# A nanobody against a DUF3848 protein from Roseburia inulinivorans

The target was a DUF3848 domain-containing protein from Roseburia inulinivorans, possibly a single domain of it, and the binder was a 125-residue nanobody. All structures and outcomes here were computed, and no affinity was measured.

Target sequence: MVELYEKIKDCCELELTRRDHQLVKNVKQLIPDIMEFTNMILEPSNFDCDTDMYDTLKAHHMGIIQDLMDGMDNQDEVLVMDSLYGGLLEFISLFLEESE

Starting design: QVQLQESGGGLVQAGGSLRLSCAASGGTFRFKLMGWFRQAPGKEREFVAASELGFDSTYYADSVRGRFTISRDNAKNTVYLEMNSLKPEDTAVYYCAAARRIRLSGLLPSGFDFWGQGTQVTVSS

Computed backbone of the complex, before any changes:
């Protein structure tokens, strides 16, 4: 999970600094890891928690993934960036301890 | 090192209101989850409400939904519970709880890393 967070963060920050329009290509290489994380979230047996919290987390995640896939399908780099940098990184961070 | 300090408990008549506060000290990190549990004599500790960092989602036990409001001040690592329309069955020791990250145990007690000492809330009929 930390590794995925850092891969996504590095991918987004590279686009922000270089602006070489490689974001969709680079993100495509991360899709398998993102889908592995998604499958973990979608599997309720991985959670021993209240149904409301699980349903809320799942709904947030699926909204982010839908926007990401739409952005990838349409080559919409703005939507891809917003979905990753503003959406998915924030979501993954819920499961990580914050470094100082 | 991390300590949670509850305040605001007391005795109140049914239909009344109380506001609980819980301040965290002894750490430099922000909690991903802060919330409240309660335990009445002879009962299991039960979830009351929680607030998560990030998406600002709030969660409530069905027994308090619509009557209690949780809020937090992330800059101060402080969580509040505004309790309205109090009933005698709300009588319990209220515990503040916090988590450095969301765990697969979610809103179960095992999902939280730190606990306060508790504050008594007594609602007279």
């Amino acid at each position: 999970m930390v590794e995925l967070y850092e891969k996504i963060k590095d991918c987004c920050e590279l686009e922000l600094t270089r602006r070489d329009h490689q974001l969709v290509k680079n993100v495509k290489q991360l899709i398998p890891d993102i889908m592995e994380f998604t499958n973990m979230i979608l599997e309720p047996s991985n959670f021993d928690c209240d149904t409301d919290m699980y349903d809320t987390l799942k709904a947030h995640h699926m909204g982010i993934i839908q926007d990401l896939m739409d952005g990838m399908d349409n080559q919409d780099e703005v939507l891809v960036m917003d979905s990753l940098y503003g959406g998915l990184l924030e979501f993954i961070s819920l499961f990580l301890e914050e470094s100082e | 090192q991390v300590q949670l300090q509850e305040s605001g408990g007391g005795l109140v008549q049914a239909g009344g209101s109380l506001r609980l506060s819980c301040a965290a000290s002894g750490g430099t990190f922000r909690f991903k989850l802060m919330g409240w549990f309660r335990q009445a004599p002879g009962k299991e500790r039960e979830f009351v409400a929680a607030s998560e960092l990030g998406f600002d989602s709030t969660y409530y036990a069905d027994s308090v939904r619509g009557r209690f409001t949780i809020s937090r001040d992330n800059a101060k690592n402080t969580v509040y519970l505004e309790m309205n329309s109090l009933k005698p069955e709300d009588t319990a020791v209220y515990y503040c709880a916090a988590a450095r990250r969301i765990r697969l145990s979610g809103l179960l007690p095992s999902g939280f890393d730190f606990w306060g000492q508790g504050t008594q809330v007594t609602v007279s009929s």

Numbering runs sequentially along each chain rather than following an antibody scheme. The starting nanobody lay across a largely helical surface. Its CDR2 residue Phe55 rested between target His60 and Leu94, while Ile102 of CDR3 met target Met53, Leu57, Leu94 and Phe95. Binder arginines formed salt bridges with target Asp52, Glu97 and Glu98. Every substitution below was made in the nanobody.

## Phe55Tyr, Arg101Ala, Leu104Pro

The first mutant had tyrosine in place of Phe55, alanine in place of Arg101 and proline in place of Leu104. In CDR3, Arg101 had lain along target residues 95–97, and Leu104 against target Asn46 and Phe47.

Relative to the start, the substitutions seemed to favor complex formation in the model, making this the current lead. Tyr55 reached target Leu57 but left Ile64 and Glu90. Ala101 retained arginine's neighbors, Pro104 kept a backbone hydrogen bond to target Asp48, and binder Arg103 gained a salt bridge to target Glu97. No substitution could be credited alone.

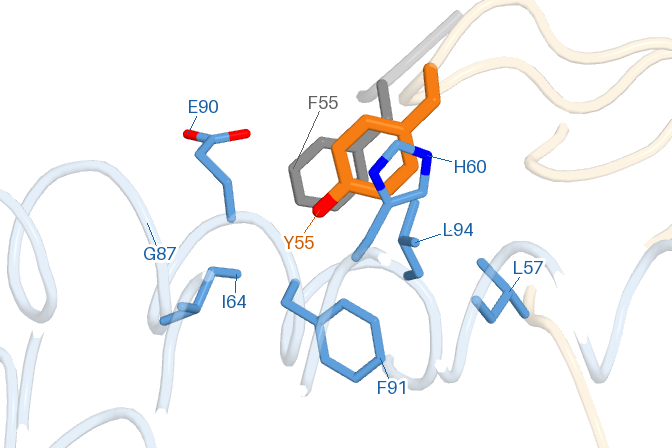
Tyrosine in place of Phe55 near target His60, Phe91 and Leu94, with the old side chain gray, the new one orange and target residues blue. Here and below, any dashes link polar atoms that lie close in one sampled model; the text goes by what most predictions agree on, which may be fewer bonds.

## Arg30Tyr, Arg100His

Tyrosine was put in place of Arg30, which grazed target Glu98 from CDR1, and histidine in place of Arg100, which paired with target Glu97 from CDR3.

Per the model, these changes probably impaired recognition severely. No reliable pose emerged, although losing positive charge beside the target's acidic tail was a plausible cause.

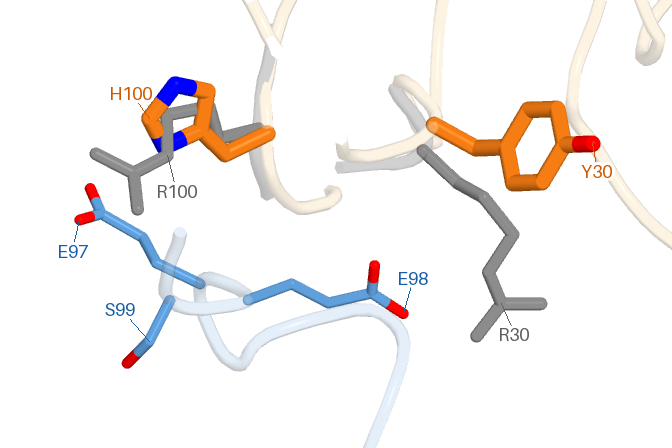
Histidine in place of Arg100 and tyrosine in place of Arg30, overlaid on the earlier pose near target Glu97 and Glu98.

## Glu52Asp, Ser105Asn

This mutant carried aspartate in place of Glu52, a CDR2 neighbor of target Leu94, and asparagine in place of Ser105, which skimmed target Asp48 and Cys49 from CDR3.

It was predicted to be less able to bind and was dropped. Asn105 remained peripheral, while Asp52 of the binder lost target Leu94, perhaps because it was one methylene shorter.

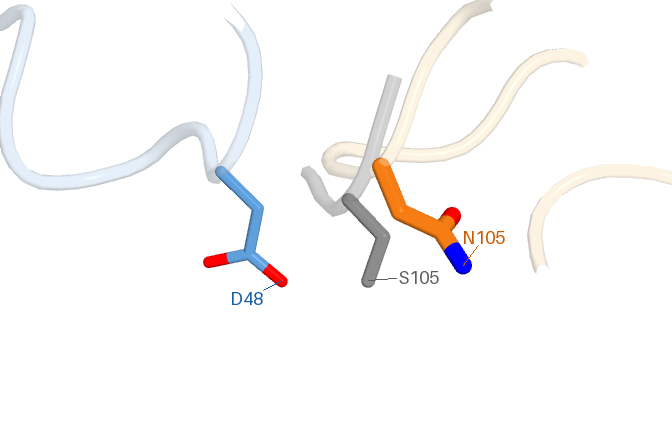
Asparagine in place of Ser105, beside target Asp48.

## Gly26Tyr, Gly54Leu

Tyrosine went in place of Gly26, which had no lasting contact from CDR1, and leucine in place of Gly54, which brushed target Leu94 from CDR2.

With these substitutions the modelled complex strengthened, and the mutant became the current lead. Leu54 settled against target Glu90 and Leu94 while Tyr26 stayed unengaged, so added nonpolar contact at 54 was the likelier explanation.

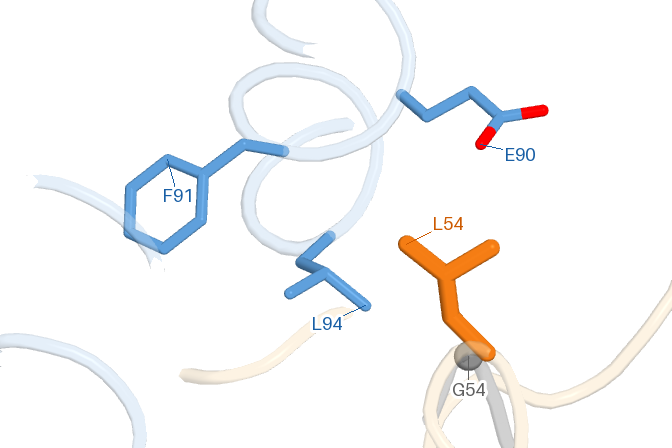
Leucine in place of Gly54, near target Glu90, Phe91 and Leu94.

## Phe29Arg, Lys32Gln, Gly106Trp

Next came arginine in place of Phe29, glutamine in place of Lys32 and tryptophan in place of Gly106. In CDR1, Phe29 had touched target Glu100, and Lys32 had hydrogen-bonded to the backbone of target Ser93 and Leu96. Gly106 of CDR3 had sat just within reach of target Met53.

Against the current lead, the set was predicted to strongly disfavor complex formation. With no trustworthy pose, loss of the lysine's bonds and crowding by tryptophan remained conjectures.

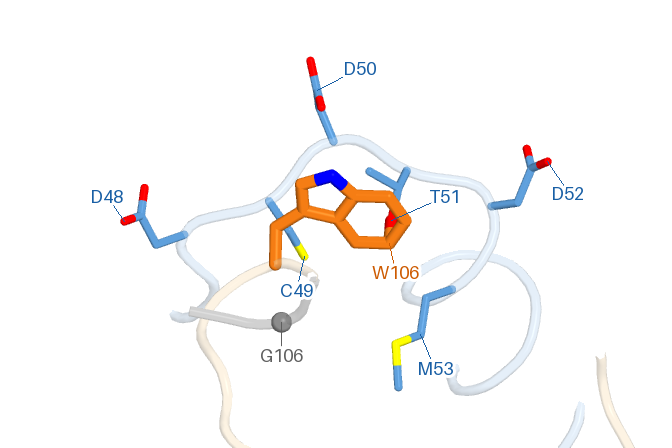
Tryptophan in place of Gly106, near target Asp48, Cys49 and Met53.

## Lys32Thr, Ser57Leu

Threonine was placed at Lys32, the backbone-bonding residue, and leucine at Ser57, a CDR2 residue loosely adjoining target Thr56 and His60.

The model indicated that recognition was probably much impaired. Binder Leu57 met target Thr56, but Thr32 kept only its contact with target Leu94. Threonine was presumably too short to reach the carbonyls that lysine's amine had engaged.

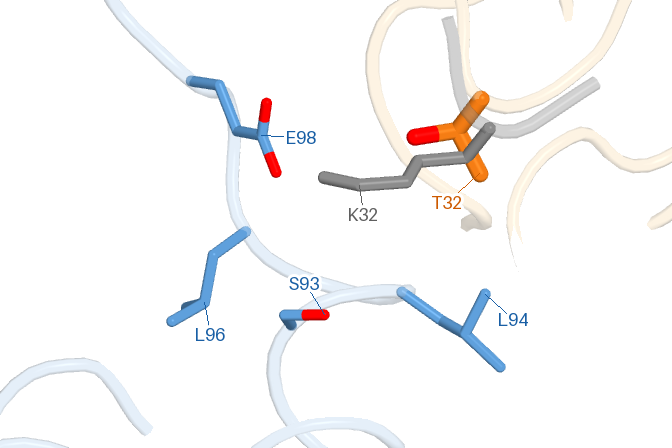
Threonine in place of Lys32, near target Ser93, Leu94 and Leu96.

## Tyr26Gly, Ser57Asp, Arg100Lys

Glycine returned in place of the unengaged Tyr26, with aspartate in place of the loosely held Ser57 and lysine in place of Arg100. That arginine had touched target Glu97 and bonded to the Glu98 backbone.

The mutant was expected to be better able to bind and became the current lead. Asp57 contacted target Thr56 and hydrogen-bonded to His60, while Lys100 formed a salt bridge with target Glu97. Either polar pairing could have helped, and Tyr26 appeared dispensable.

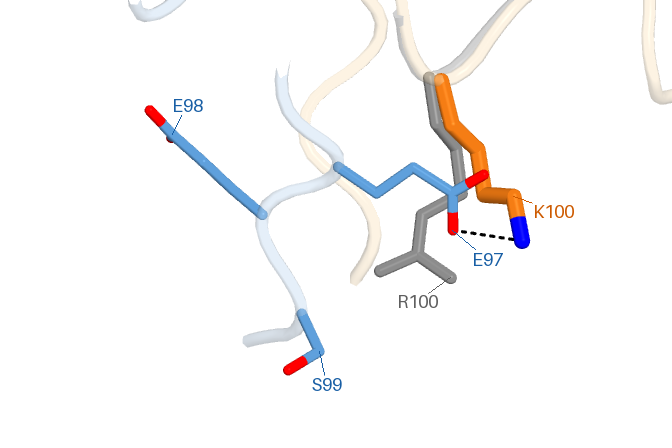
Lysine in place of Arg100, near target Glu97, Glu98 and Ser99.

## Leu33Ser, Ile102Leu, Gly106Phe

This mutant had serine in place of Leu33, leucine in place of Ile102 and phenylalanine in place of Gly106. Leu33 of CDR1 and Gly106 had both grazed target Met53, while Ile102 occupied the hydrophobic patch around target Phe95.

Owing to these changes, the predicted complex weakened sharply. Yet Leu102 kept isoleucine's partners and Phe106 spread from target Phe47 to Phe95, although Ser33 disengaged and binder Leu108 lost target Cys49. The contacts did not explain so large a decline.

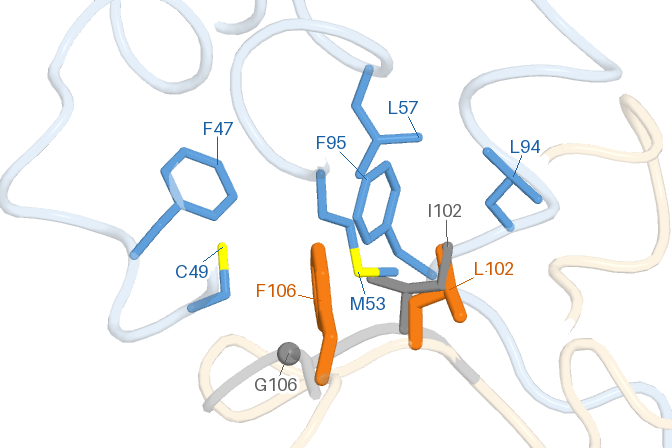
Leucine in place of Ile102 and phenylalanine in place of Gly106, near target Phe47, Met53 and Phe95.

## Leu54Ala, Tyr55Phe, Pro104Gly

Alanine in place of Leu54 and phenylalanine in place of Tyr55 altered two neighbors of target Leu94. Glycine in place of Pro104 changed the residue bonded to the target's Asp48 backbone.

Compared with the current lead, the trio seemed to disfavor modelled complex formation. Direct contacts largely survived, but binder Arg103 lost its salt bridge to target Glu97. A more flexible CDR3 or less buried surface at 54 may have contributed.

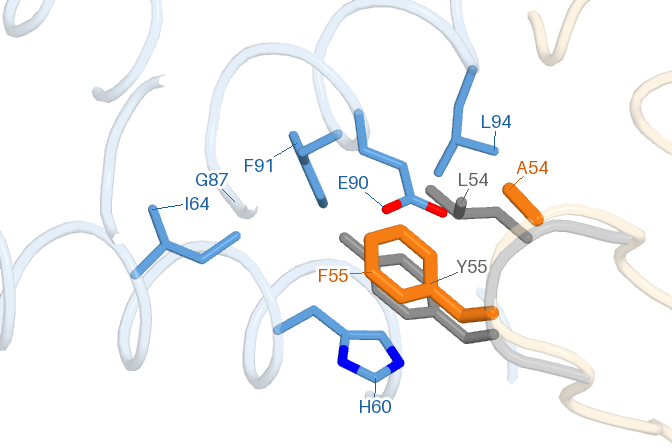
Phenylalanine in place of Tyr55 and alanine in place of Leu54, near target His60, Glu90 and Leu94.

## Tyr55Leu, Asp57Pro, Leu108Ile

Leucine stood in place of Tyr55, proline in place of Asp57 and isoleucine in place of Leu108. Tyr55 had spanned target His60, Phe91 and Leu94, Asp57 had bonded to His60, and Leu108 of CDR3 had touched target Cys49.

By the prediction, recognition probably suffered greatly. Leu55 retained only target His60, Pro57 lost the hydrogen bond and Ile108 disengaged. Leucine apparently could not cover the same surface as an aromatic ring.

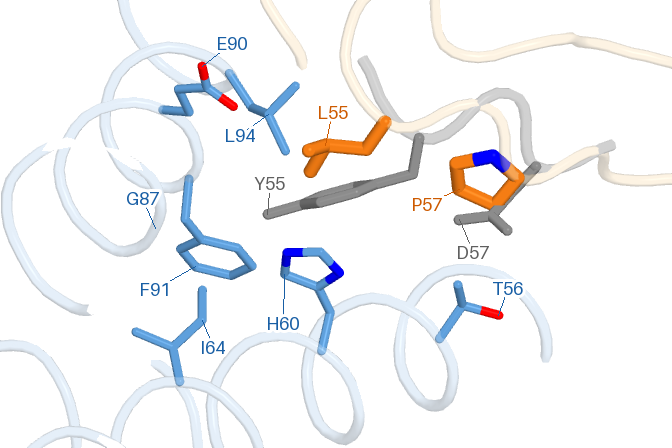
Leucine in place of Tyr55 and proline in place of Asp57, near target Thr56, His60 and Phe91.

## Phe29Thr, Glu52Tyr

Threonine was introduced in place of Phe29, now at the edge of target Glu98, and tyrosine in place of Glu52, beside target Leu94.

The mutant was predicted to be far less able to bind. Thr29 made no stable contact, while Tyr52 additionally reached target Leu57. Binder Tyr59 traded packing against target Thr56 for a hydrogen bond and Leu108 lost target Cys49, suggesting a shifted fit.

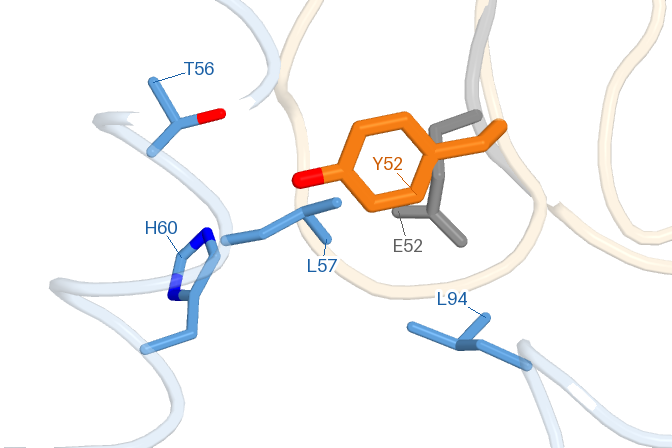
Tyrosine in place of Glu52, near target Leu57, His60 and Leu94.

## Tyr55Gln, Asp57Ser, Ala101Val

Glutamine in place of Tyr55 and serine in place of Asp57 changed two partners of target His60. Valine went in place of Ala101, which adjoined target Phe95 and Leu96.

The computed complex weakened greatly. Gln55 hydrogen-bonded to target His60 but abandoned Phe91 and Leu94, and Ser57 made no such bond. Val101 reached target Glu97, whose salt bridge to binder Arg103 disappeared. The lost aromatic packing again seemed a likely cost.

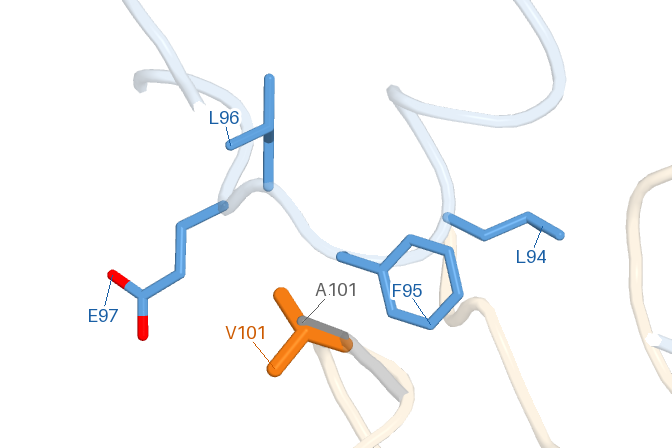
Valine in place of Ala101, near target Phe95, Leu96 and Glu97.

## Leu33Phe, Tyr59Glu, Arg103His

This mutant carried phenylalanine in place of Leu33, glutamate in place of Tyr59 and histidine in place of Arg103. Leu33 had brushed target Met53, Tyr59 of CDR2 had covered target Asp52, Met53 and Thr56, and Arg103 had paired with target Glu97.

Relative to the current lead, the changes were predicted to disfavor complex formation heavily. Phe33 engaged target Met53, but Glu59 brought negative charge near target Asp52, and the salt bridges from binder Arg65 and position 103 vanished. Poorer charge matching was the probable reason.

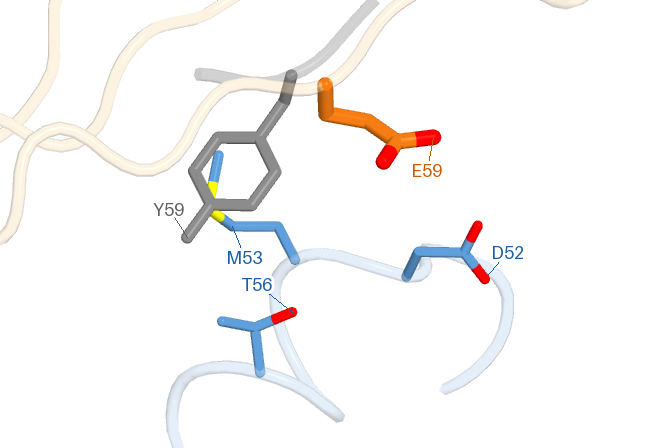
Glutamate in place of Tyr59, near target Asp52, Met53 and Thr56.

## Phe29Leu, Ala101Gly, Ile102Tyr

Leucine went in place of Phe29, glycine in place of Ala101 and tyrosine in place of Ile102. Phe29 had skirted target Glu98, while the other two had flanked target Phe95.

Per the model, recognition was probably badly impaired. No dependable pose resulted, so it could only be surmised that tyrosine overfilled isoleucine's site.

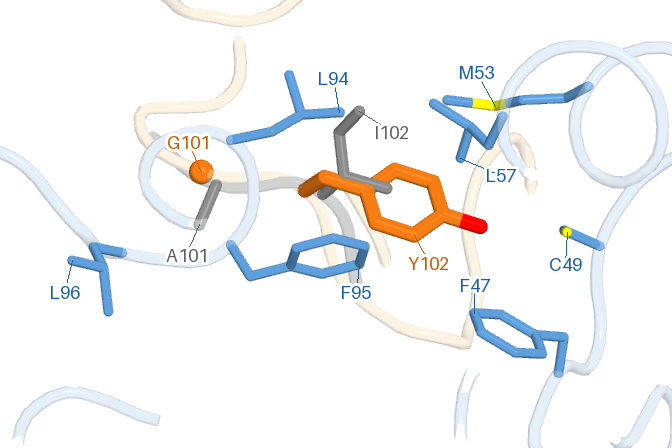
Tyrosine in place of Ile102 and glycine in place of Ala101, near target Met53, Leu94 and Phe95.

## Leu54Tyr, Tyr59Ser

Tyrosine was set in place of Leu54, which met target Glu90 and Leu94, and serine in place of Tyr59, which covered target Asp52, Met53 and Thr56.

The mutant was expected to be less able to bind. Tyr54 lost target Leu94 and Ser59 only skimmed target Thr51 and Met53. New contacts from binder Phe29 and Glu52 apparently did not repay the lost packing.

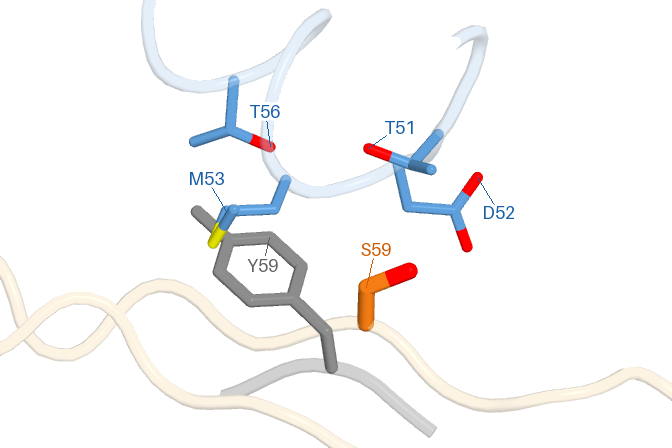
Serine in place of Tyr59, near target Asp52, Met53 and Thr56.

## Leu33Lys, Asp57Asn, Pro104Phe

Lysine stood in place of Leu33, asparagine in place of Asp57 and phenylalanine in place of Pro104. The old residues had respectively grazed target Met53, bonded to His60 and bonded to the Asp48 backbone.

Owing to these substitutions, the modelled complex weakened greatly. All three interactions persisted, and Phe104 added target Met40, Asn46, Phe47 and Phe95, although binder Ile102 lost target Leu57. The contacts offered no clear explanation.

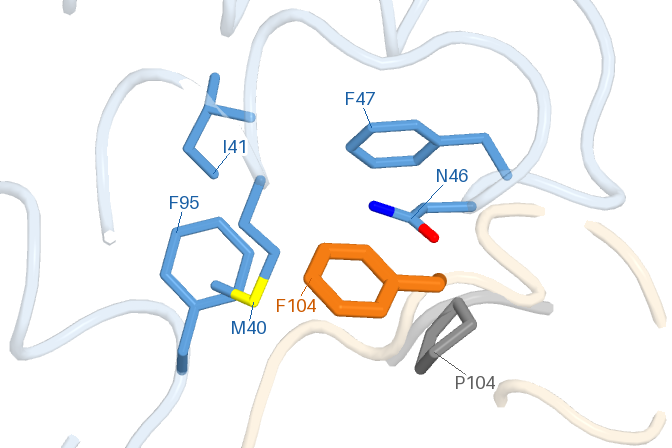
Phenylalanine in place of Pro104, near target Met40, Phe47 and Phe95.

## What the target asks of a binder

The best design was the lead obtained when Asp57 and Lys100 were introduced, which also carried Leu54, Tyr55, Ala101 and Pro104. It was predicted to bind far better than the start, with moderate confidence in the interface.

Final design: QVQLQESGGGLVQAGGSLRLSCAASGGTFRFKLMGWFRQAPGKEREFVAASELLYDDTYYADSVRGRFTISRDNAKNTVYLEMNSLKPEDTAVYYCAAAKAIRPSGLLPSGFDFWGQGTQVTVSS

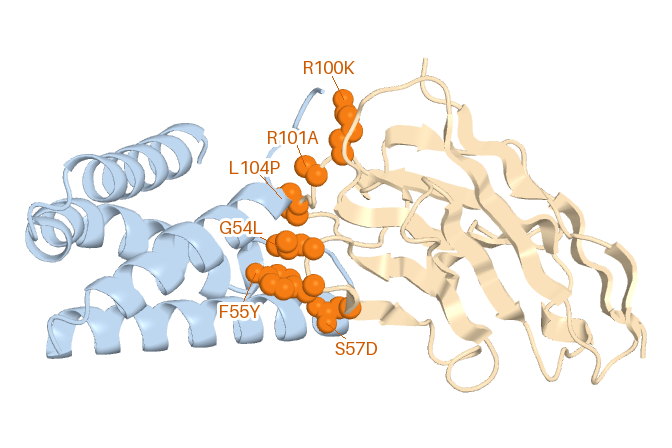
The final complex, with the target pale blue, the binder pale orange and side chains that differ from the start as orange spheres.

Because substitutions came in groups, individual preferences remained inferences. The predictions favored nonpolar coverage of target Met53, Leu57, Phe91, Leu94 and Phe95, with leucine at binder position 54, aromatic rings at 55 and 59, and isoleucine at 102. Around that core they favored Lys32 bonding to the target backbone, Asp57 facing target His60, and a compact Ala101 and Pro104 in CDR3. Positive side chains at binder positions 65, 100 and 103 suited target Asp52 and Glu97.

The predictions argued against shortening Lys32, removing the ring at 55 or 59, placing acid beside target Asp52, or giving up positive charge along the acidic tail. They also disfavored mutants with large aromatics at binder positions 52, 102, 104 or 106, even where those rings reached more of the target.